# Reading the interface of a minibinder against a MoaD family protein

The starting design is a helical minibinder of 85 residues, resting mainly through its first two helices on its target, a MoaD family protein from Acetomicrobium.

Target sequence: MIVRFYASLRDVTGTKEARIAGCKTVGELLKRMCDKYGKAFEDLLLRDGSLIVGVMVLVNGTHIAHLQGLDTPLSDDCVVDVFPPVAGG

Starting design: ESSILREFLRTLEDILEDSNERSDAIASAFLTSFLSSEDEFSDFALELAADGGDDELERLFRRLSTSTARDAFRSFRAEIRRRRA

Predicted structure:
């Protein structure tokens, strides 16, 4: 699948997008990305294993709040867009 | 440097760099989501009034090509004006 990063996520990943395969849910995808990009990435998106308020994750253009949240199923042909909170902190 | 106004404008700029139907749909989703976040939107509106940025916001609006995205932006702008009144 293609994952696209916005705003400060581009700073911490060094890229606009990445190709990631084999993730079955949004939660798995986020864990994989935290393992790949480190604590700076994790600190922008997660607190105590939950998404920080204001984080937006779109699966094929639909916010996961209108789907199944972190349990939202993914396939390798999905496009995921990830945004940090605008407030920063 | 980490102001809510600057982070908002950067996010919208990043979304619109490709200027197509997909970027318009994402911009609409972003604007709608941000508008529903009362505390963040209130801080944004105060910063916009105090620091300026209306011209940059309008410049980004002109890059929207679909009616859905333009309507989302108009609703966003109307809410800014309502809070200033």
């Amino acid at each position: 699948m293609i994952v696209r990063f916005y705003a400060s996520l581009r700073d911490v990943t060094g890229t606009k997008e990445a190709r990631i395969a084999g993730c079955k849910t949004v939660g798995e995808l986020l864990k994989r990305m935290c393992d790949k990009y480190g604590k700076a990435f994790e600190d922008l998106l997660l607190r105590d294993g939950s998404l920080i308020v204001g984080v937006m994750v779109l699966v094929n253009g639909t916010h996961i709040a209108h789907l199944q949240g972190l349990d939202t199923p993914l396939s390798d042909d999905c496009v995921v867009d990830v945004f940090p909170p605008v407030a920063g902190g | 440097e980490s102001s809510i106004l600057r982070e908002f404008l950067r996010t919208l700029e990043d979304i619109l760099e490709d200027s197509n139907e997909r970027s318009d749909a994402i911009a609409s989703a972003f604007l709608t989501s941000f508008l529903s976040s009362e505390d963040e939107f209130s801080d944004f509106a105060l910063e916009l009034a105090a620091d300026g940025g209306d011209d940059e916001l309008e410049r980004l609006f002109r890059r929207l090509s679909t009616s859905t995205a333009r309507d989302a932006f108009r609703s966003f702008r109307a809410e800014i004006r309502r809070r200033r009144a």

Binder helix 1 runs from target Val86 past Phe83 to a charged patch around target Arg10 and Asp11. Helix 2 covers target strand residues Met56, Leu58 and Phe83. All structures, and all verdicts on whether a change helps, harms or maintains binding, are computed rather than measured.

Each variant is made from and compared with the reference, the best design so far. Residues belong to the binder unless marked as the target's.

## Helix 2 and the target's strands

What does A29F+E40L do?

Result: It is predicted to be neutral, and the reference stays. Phe29 keeps alanine's contact with target Leu58 and adds target Met56 and His63. Position 40 loses target Ala87 and Ile4 loses target Val86, so gains and losses may cancel.

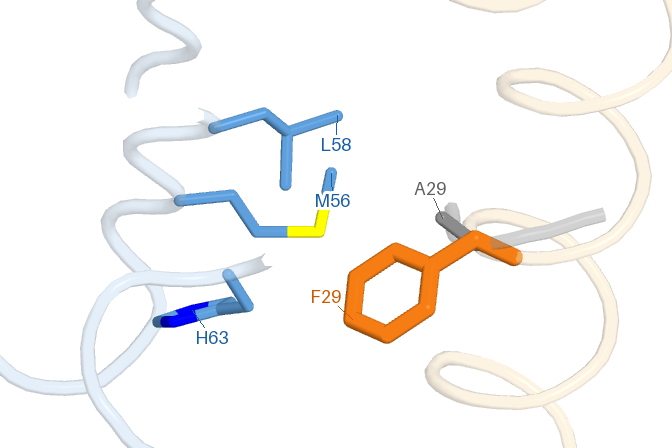
A29F beside target Met56, Leu58 and His63, with the old side chain gray, the new one orange and target residues blue. These views use one predicted model apiece and draw its polar contacts as dashes; only those that persist from model to model count as bonds in the text.

How does D14R+A29P+F30I fare?

Result: It comes out far behind in the prediction. No reliable placement emerges, so the new contacts are unknown. Arginine might repel target Arg10, which Asp14 pairs with, and proline might disrupt helix 2.

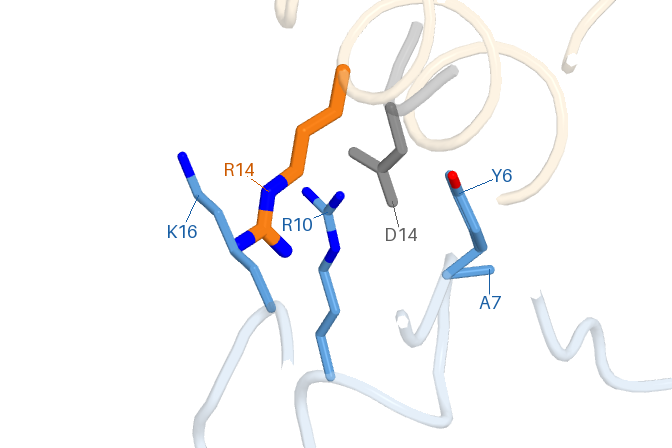
D14R, superimposed on the earlier design's pose, near target Tyr6, Ala7, Arg10 and Lys16.

What follows from E17L+F30Y?

Result: The modelled interface deteriorates. Leu17 gives up glutamate's salt bridges to target Arg10 and Lys16, while the ring at 30 keeps target Met56 but trades target Val86 for Phe83. Either change could be responsible.

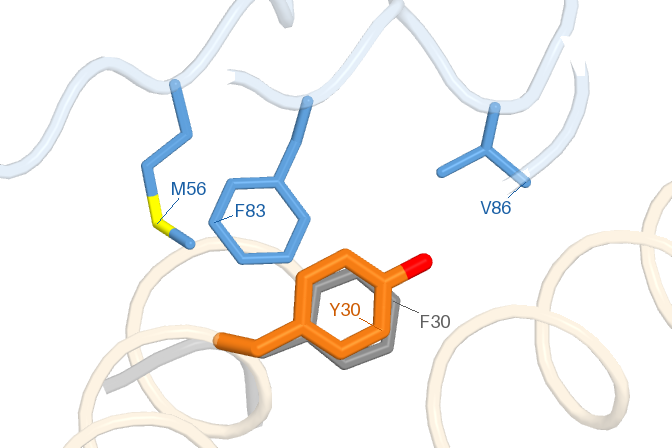
F30Y with target Met56, Phe83 and Val86.

How does S33H+D39R compare?

Result: It is predicted to improve binding and becomes the reference. Where serine only grazes target Met56 and His63, His33 packs against both and hydrogen-bonds to target His63 and the target Gly54 backbone. Ser2 also gains a backbone bond to target Gly89. Position 39 has no lasting contact before or after, so histidine's larger, polar ring is the likelier cause, though it is not tested alone.

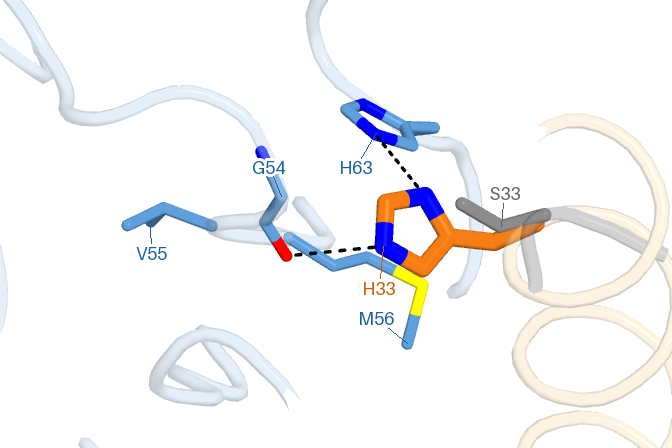
S33H with target Gly54, Val55, Met56 and His63.

What happens with I26V+E38D+E40A?

Result: Predicted binding holds level, and the changes are not kept. Valine, one carbon smaller than isoleucine, still reaches target Leu58 and Phe83. Positions 38 and 40 have little or no target contact either way.

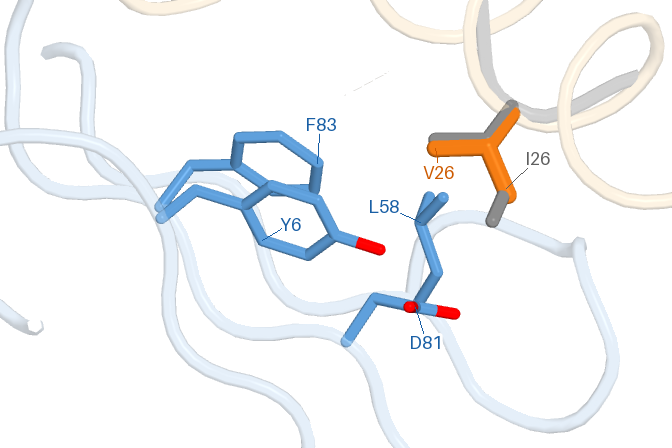
I26V with target Tyr6, Leu58, Asp81 and Phe83.

And with I26W+E40M?

Result: The pair is predicted to be strongly deleterious. Trp26 keeps target Leu58 but leaves target Phe83 for Gly61 and Asp81. Arg22 loses its salt bridge to target Asp81, and Ala29 loses target Leu58. Although Met40 reaches target Gly54, the pattern suggests that tryptophan crowds its neighbours.

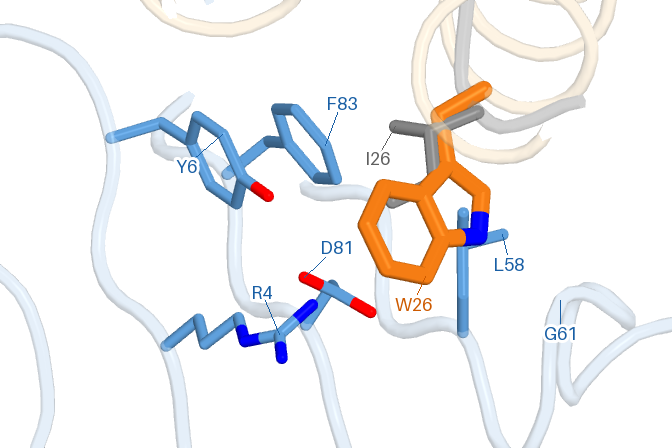
I26W with target Leu58, Gly61, Asp81 and Phe83.

Where does E7D+E17D+I26A land?

Result: It comes out behind in the prediction. Asp17 preserves both salt bridges and Asp7 meets target Val86, but Ala26 scarcely reaches target Leu58 and Phe83, and Arg22 parts from target Asp81. Position 26 appears to suit a medium-sized hydrophobic side chain.

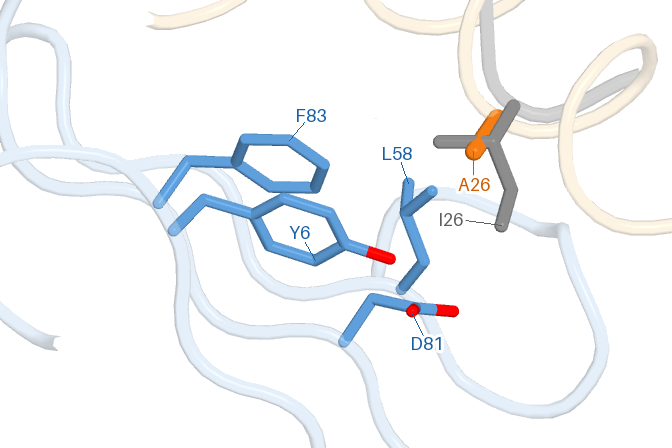
I26A with target Tyr6, Leu58, Asp81 and Phe83.

## Helix 1, the target's tail and the charged patch

What is the effect of S2L+I4A+E40A?

Result: It is predicted to impair binding. Leu2 lacks serine's backbone bond to target Gly89, and shortening Ile4 removes most of its packing against target Val86. E40A also occurs in a neutral variant, which points toward the first two changes.

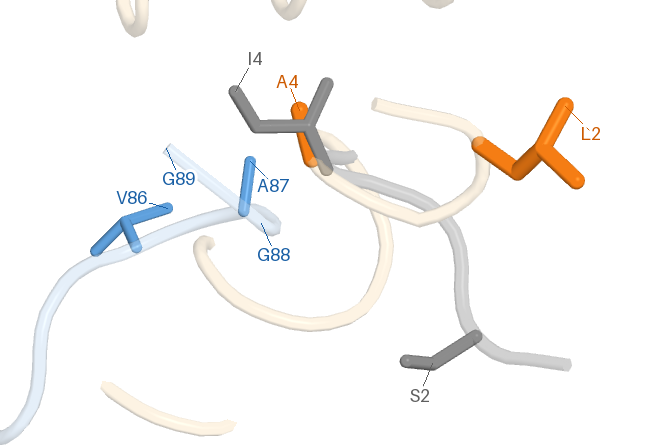
I4A and S2L with target Val86, Ala87, Gly88 and Gly89.

How does E7A+F8L+D14Y turn out?

Result: The modelled interface deteriorates sharply. Tyr14 lies against target Tyr6, Ala7 and Arg10, without aspartate's salt bridge or its hydrogen bond to the target Ala7 backbone. Binder Arg10 loses its bond to that backbone too. Ala7 of the binder gains target Val86 and position 8 stays peripheral, so the lost polar bonds are a plausible cause.

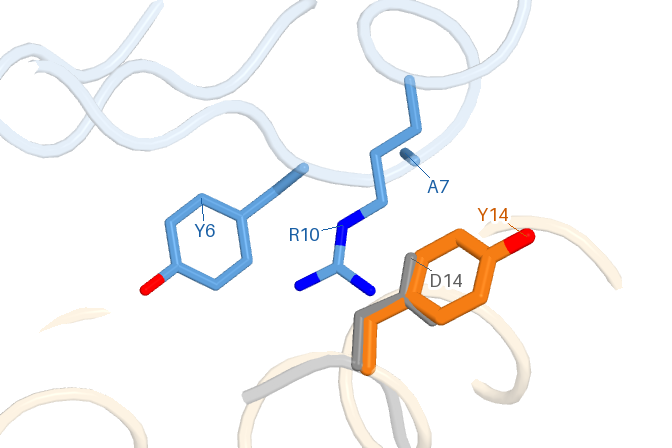
D14Y with target Tyr6, Ala7 and Arg10.

What about R10M+D14E+H33S?

Result: This variant falls behind in the prediction. Glu14 retains aspartate's interactions, but Met10 loses arginine's salt bridge to target Asp11 and hydrogen bond to target Ala7. Ser33 surrenders histidine's packing and bonds, and these losses cannot be weighed separately.

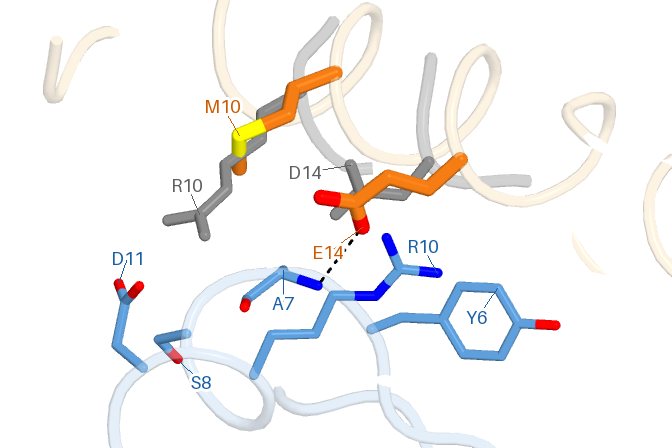
D14E and R10M with target Tyr6, Ala7, Arg10 and Asp11.

## Around target Met56 and Val86

What comes of I4L+F30M+H33F?

Result: It is predicted to impair binding severely. Phe33 covers the same residues as histidine but cannot form its hydrogen bonds. Met30 keeps target Met56 while losing target Val86, and Ser2 releases target Gly89. Leu4 adds target Ala87, apparently too little to compensate.

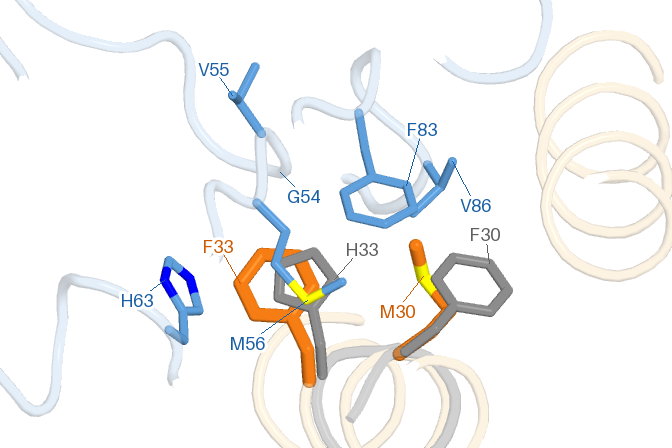
H33F and F30M with target Gly54, Met56, His63 and Val86.

How does F8W+E40N fare?

Result: The pair is predicted to be deleterious. Old and new side chains alike only brush target Val86, so the contacts offer no explanation.

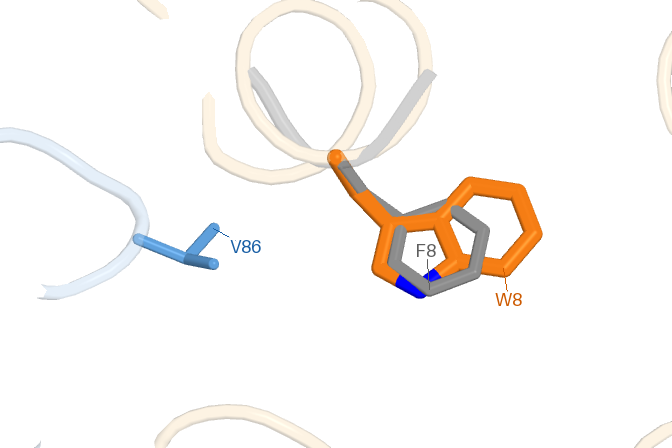
F8W with target Val86.

What does I4A+R10E+F30Y do?

Result: The modelled interface deteriorates. Tyr30 adds target Phe83, but Ala4 largely withdraws from target Val86. Glu10 loses arginine's bonds to target Ala7 and Asp11, and its negative charge may repel the latter.

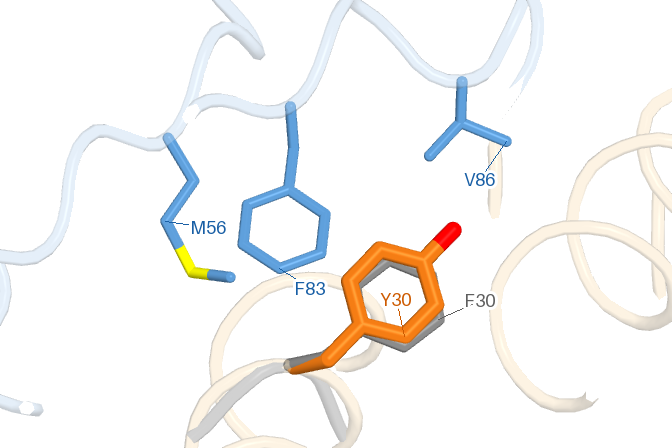
F30Y with target Met56, Phe83 and Val86.

## The central contacts and their surroundings

Where does S19P+D24N+D43Q land?

Result: It comes out ahead in the prediction and is carried forward as the reference. None of these positions holds a target contact before or after, and His33 loses its hydrogen bond to target His63, so contacts do not explain the gain. Proline may stiffen the loop before helix 2, or removing two negative charges may help.

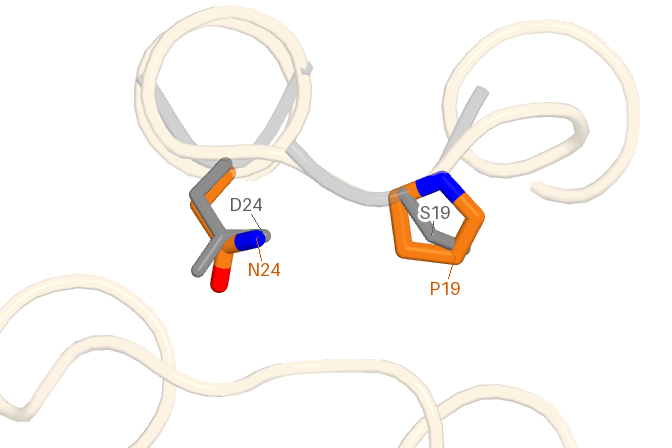
S19P and D24N, with no target residue near enough to draw.

What follows from T11S+F44I?

Result: Predicted binding is impaired. Lacking threonine's methyl group, Ser11 hardly meets target Phe83. Phe30 also loses target Val86, and His33 its bond to target Gly54. Position 44 makes no lasting target contact, though it could matter through the binder's fold.

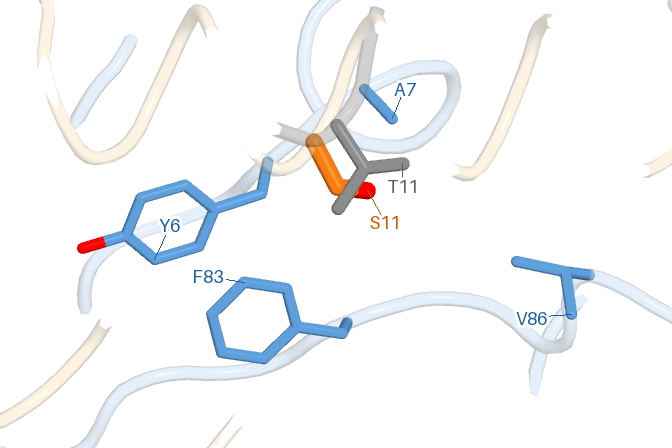
T11S with target Tyr6, Ala7, Phe83 and Val86.

How does F8Y+F30Y compare?

Result: It is predicted to be deleterious. Position 8 remains marginal, while Tyr30 exchanges target Val86 for Phe83. Every variant containing F30Y falls behind, suggesting that a hydroxyl suits this hydrophobic patch poorly, although other changes always accompany it.

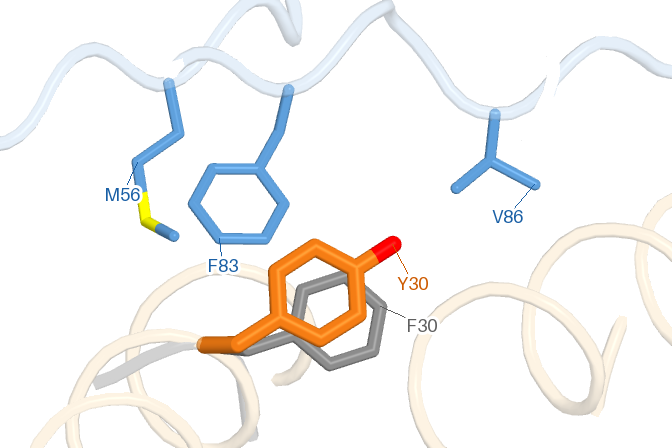
F30Y with target Met56, Phe83 and Val86.

What happens with S3L+D14N?

Result: The prediction is essentially unchanged, and the reference stays. Leu3 drops a faint contact with target Gly88. Asn14 loses the salt bridge to target Arg10 but keeps the hydrogen bond to the target Ala7 backbone, which may therefore matter more than the charge.

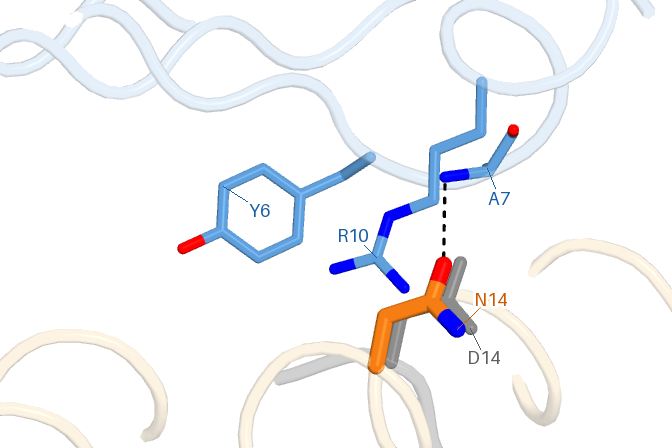
D14N with target Tyr6, Ala7 and Arg10.

What is the effect of R22Q+F34I?

Result: It is predicted to be neutral and is not adopted. Gln22 removes a positive charge near target Arg4 with no evident net benefit, and Ile34 rests on target Val86 as phenylalanine does.

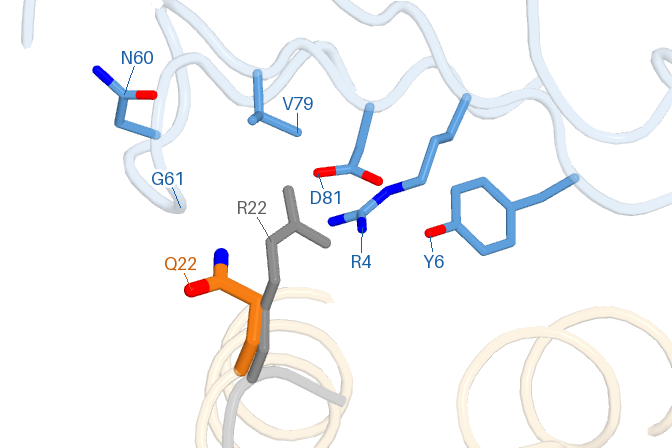
R22Q with target Arg4, Tyr6, Val79 and Asp81.

## The whole interface

The best design carries S19P+D24N+S33H+D39R+D43Q. It comes out far ahead of the start in the prediction, with a confidently modelled interface.

Final design: ESSILREFLRTLEDILEDPNERSNAIASAFLTHFLSSEREFSQFALELAADGGDDELERLFRRLSTSTARDAFRSFRAEIRRRRA

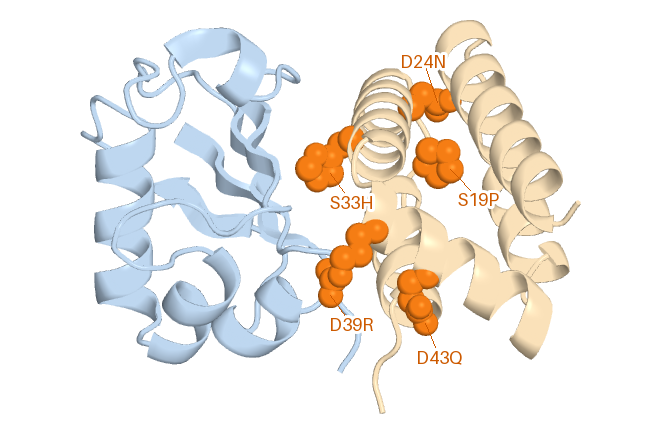
The final complex, with the target pale blue, the binder pale orange and side chains that differ from the start as orange spheres.

The predictions favor a hydrophobic centre of closely fitted side chains. Thr11 and Ile15 meet target Phe83, isoleucine or valine at 26 spans target Leu58 and Phe83, and Phe30 joins target Met56 and Val86. Ile4 and a hydrophobic residue at 34 cover the target's tail.

Around that centre, they favor hydrogen bonds to the target's backbone: His33 to target Gly54, Ser2 to target Gly89, and Arg10 together with aspartate or asparagine at 14 to target Ala7. Binder Arg10 and an acidic residue at 17 complement the charged patch.

They disfavor variants with tryptophan or alanine at 26, tyrosine at 30, arginine or tyrosine at 14, serine or phenylalanine at 33, shortened side chains at 4 or 11, or proline within helix 2. Since every variant combines changes, each of these preferences remains an inference.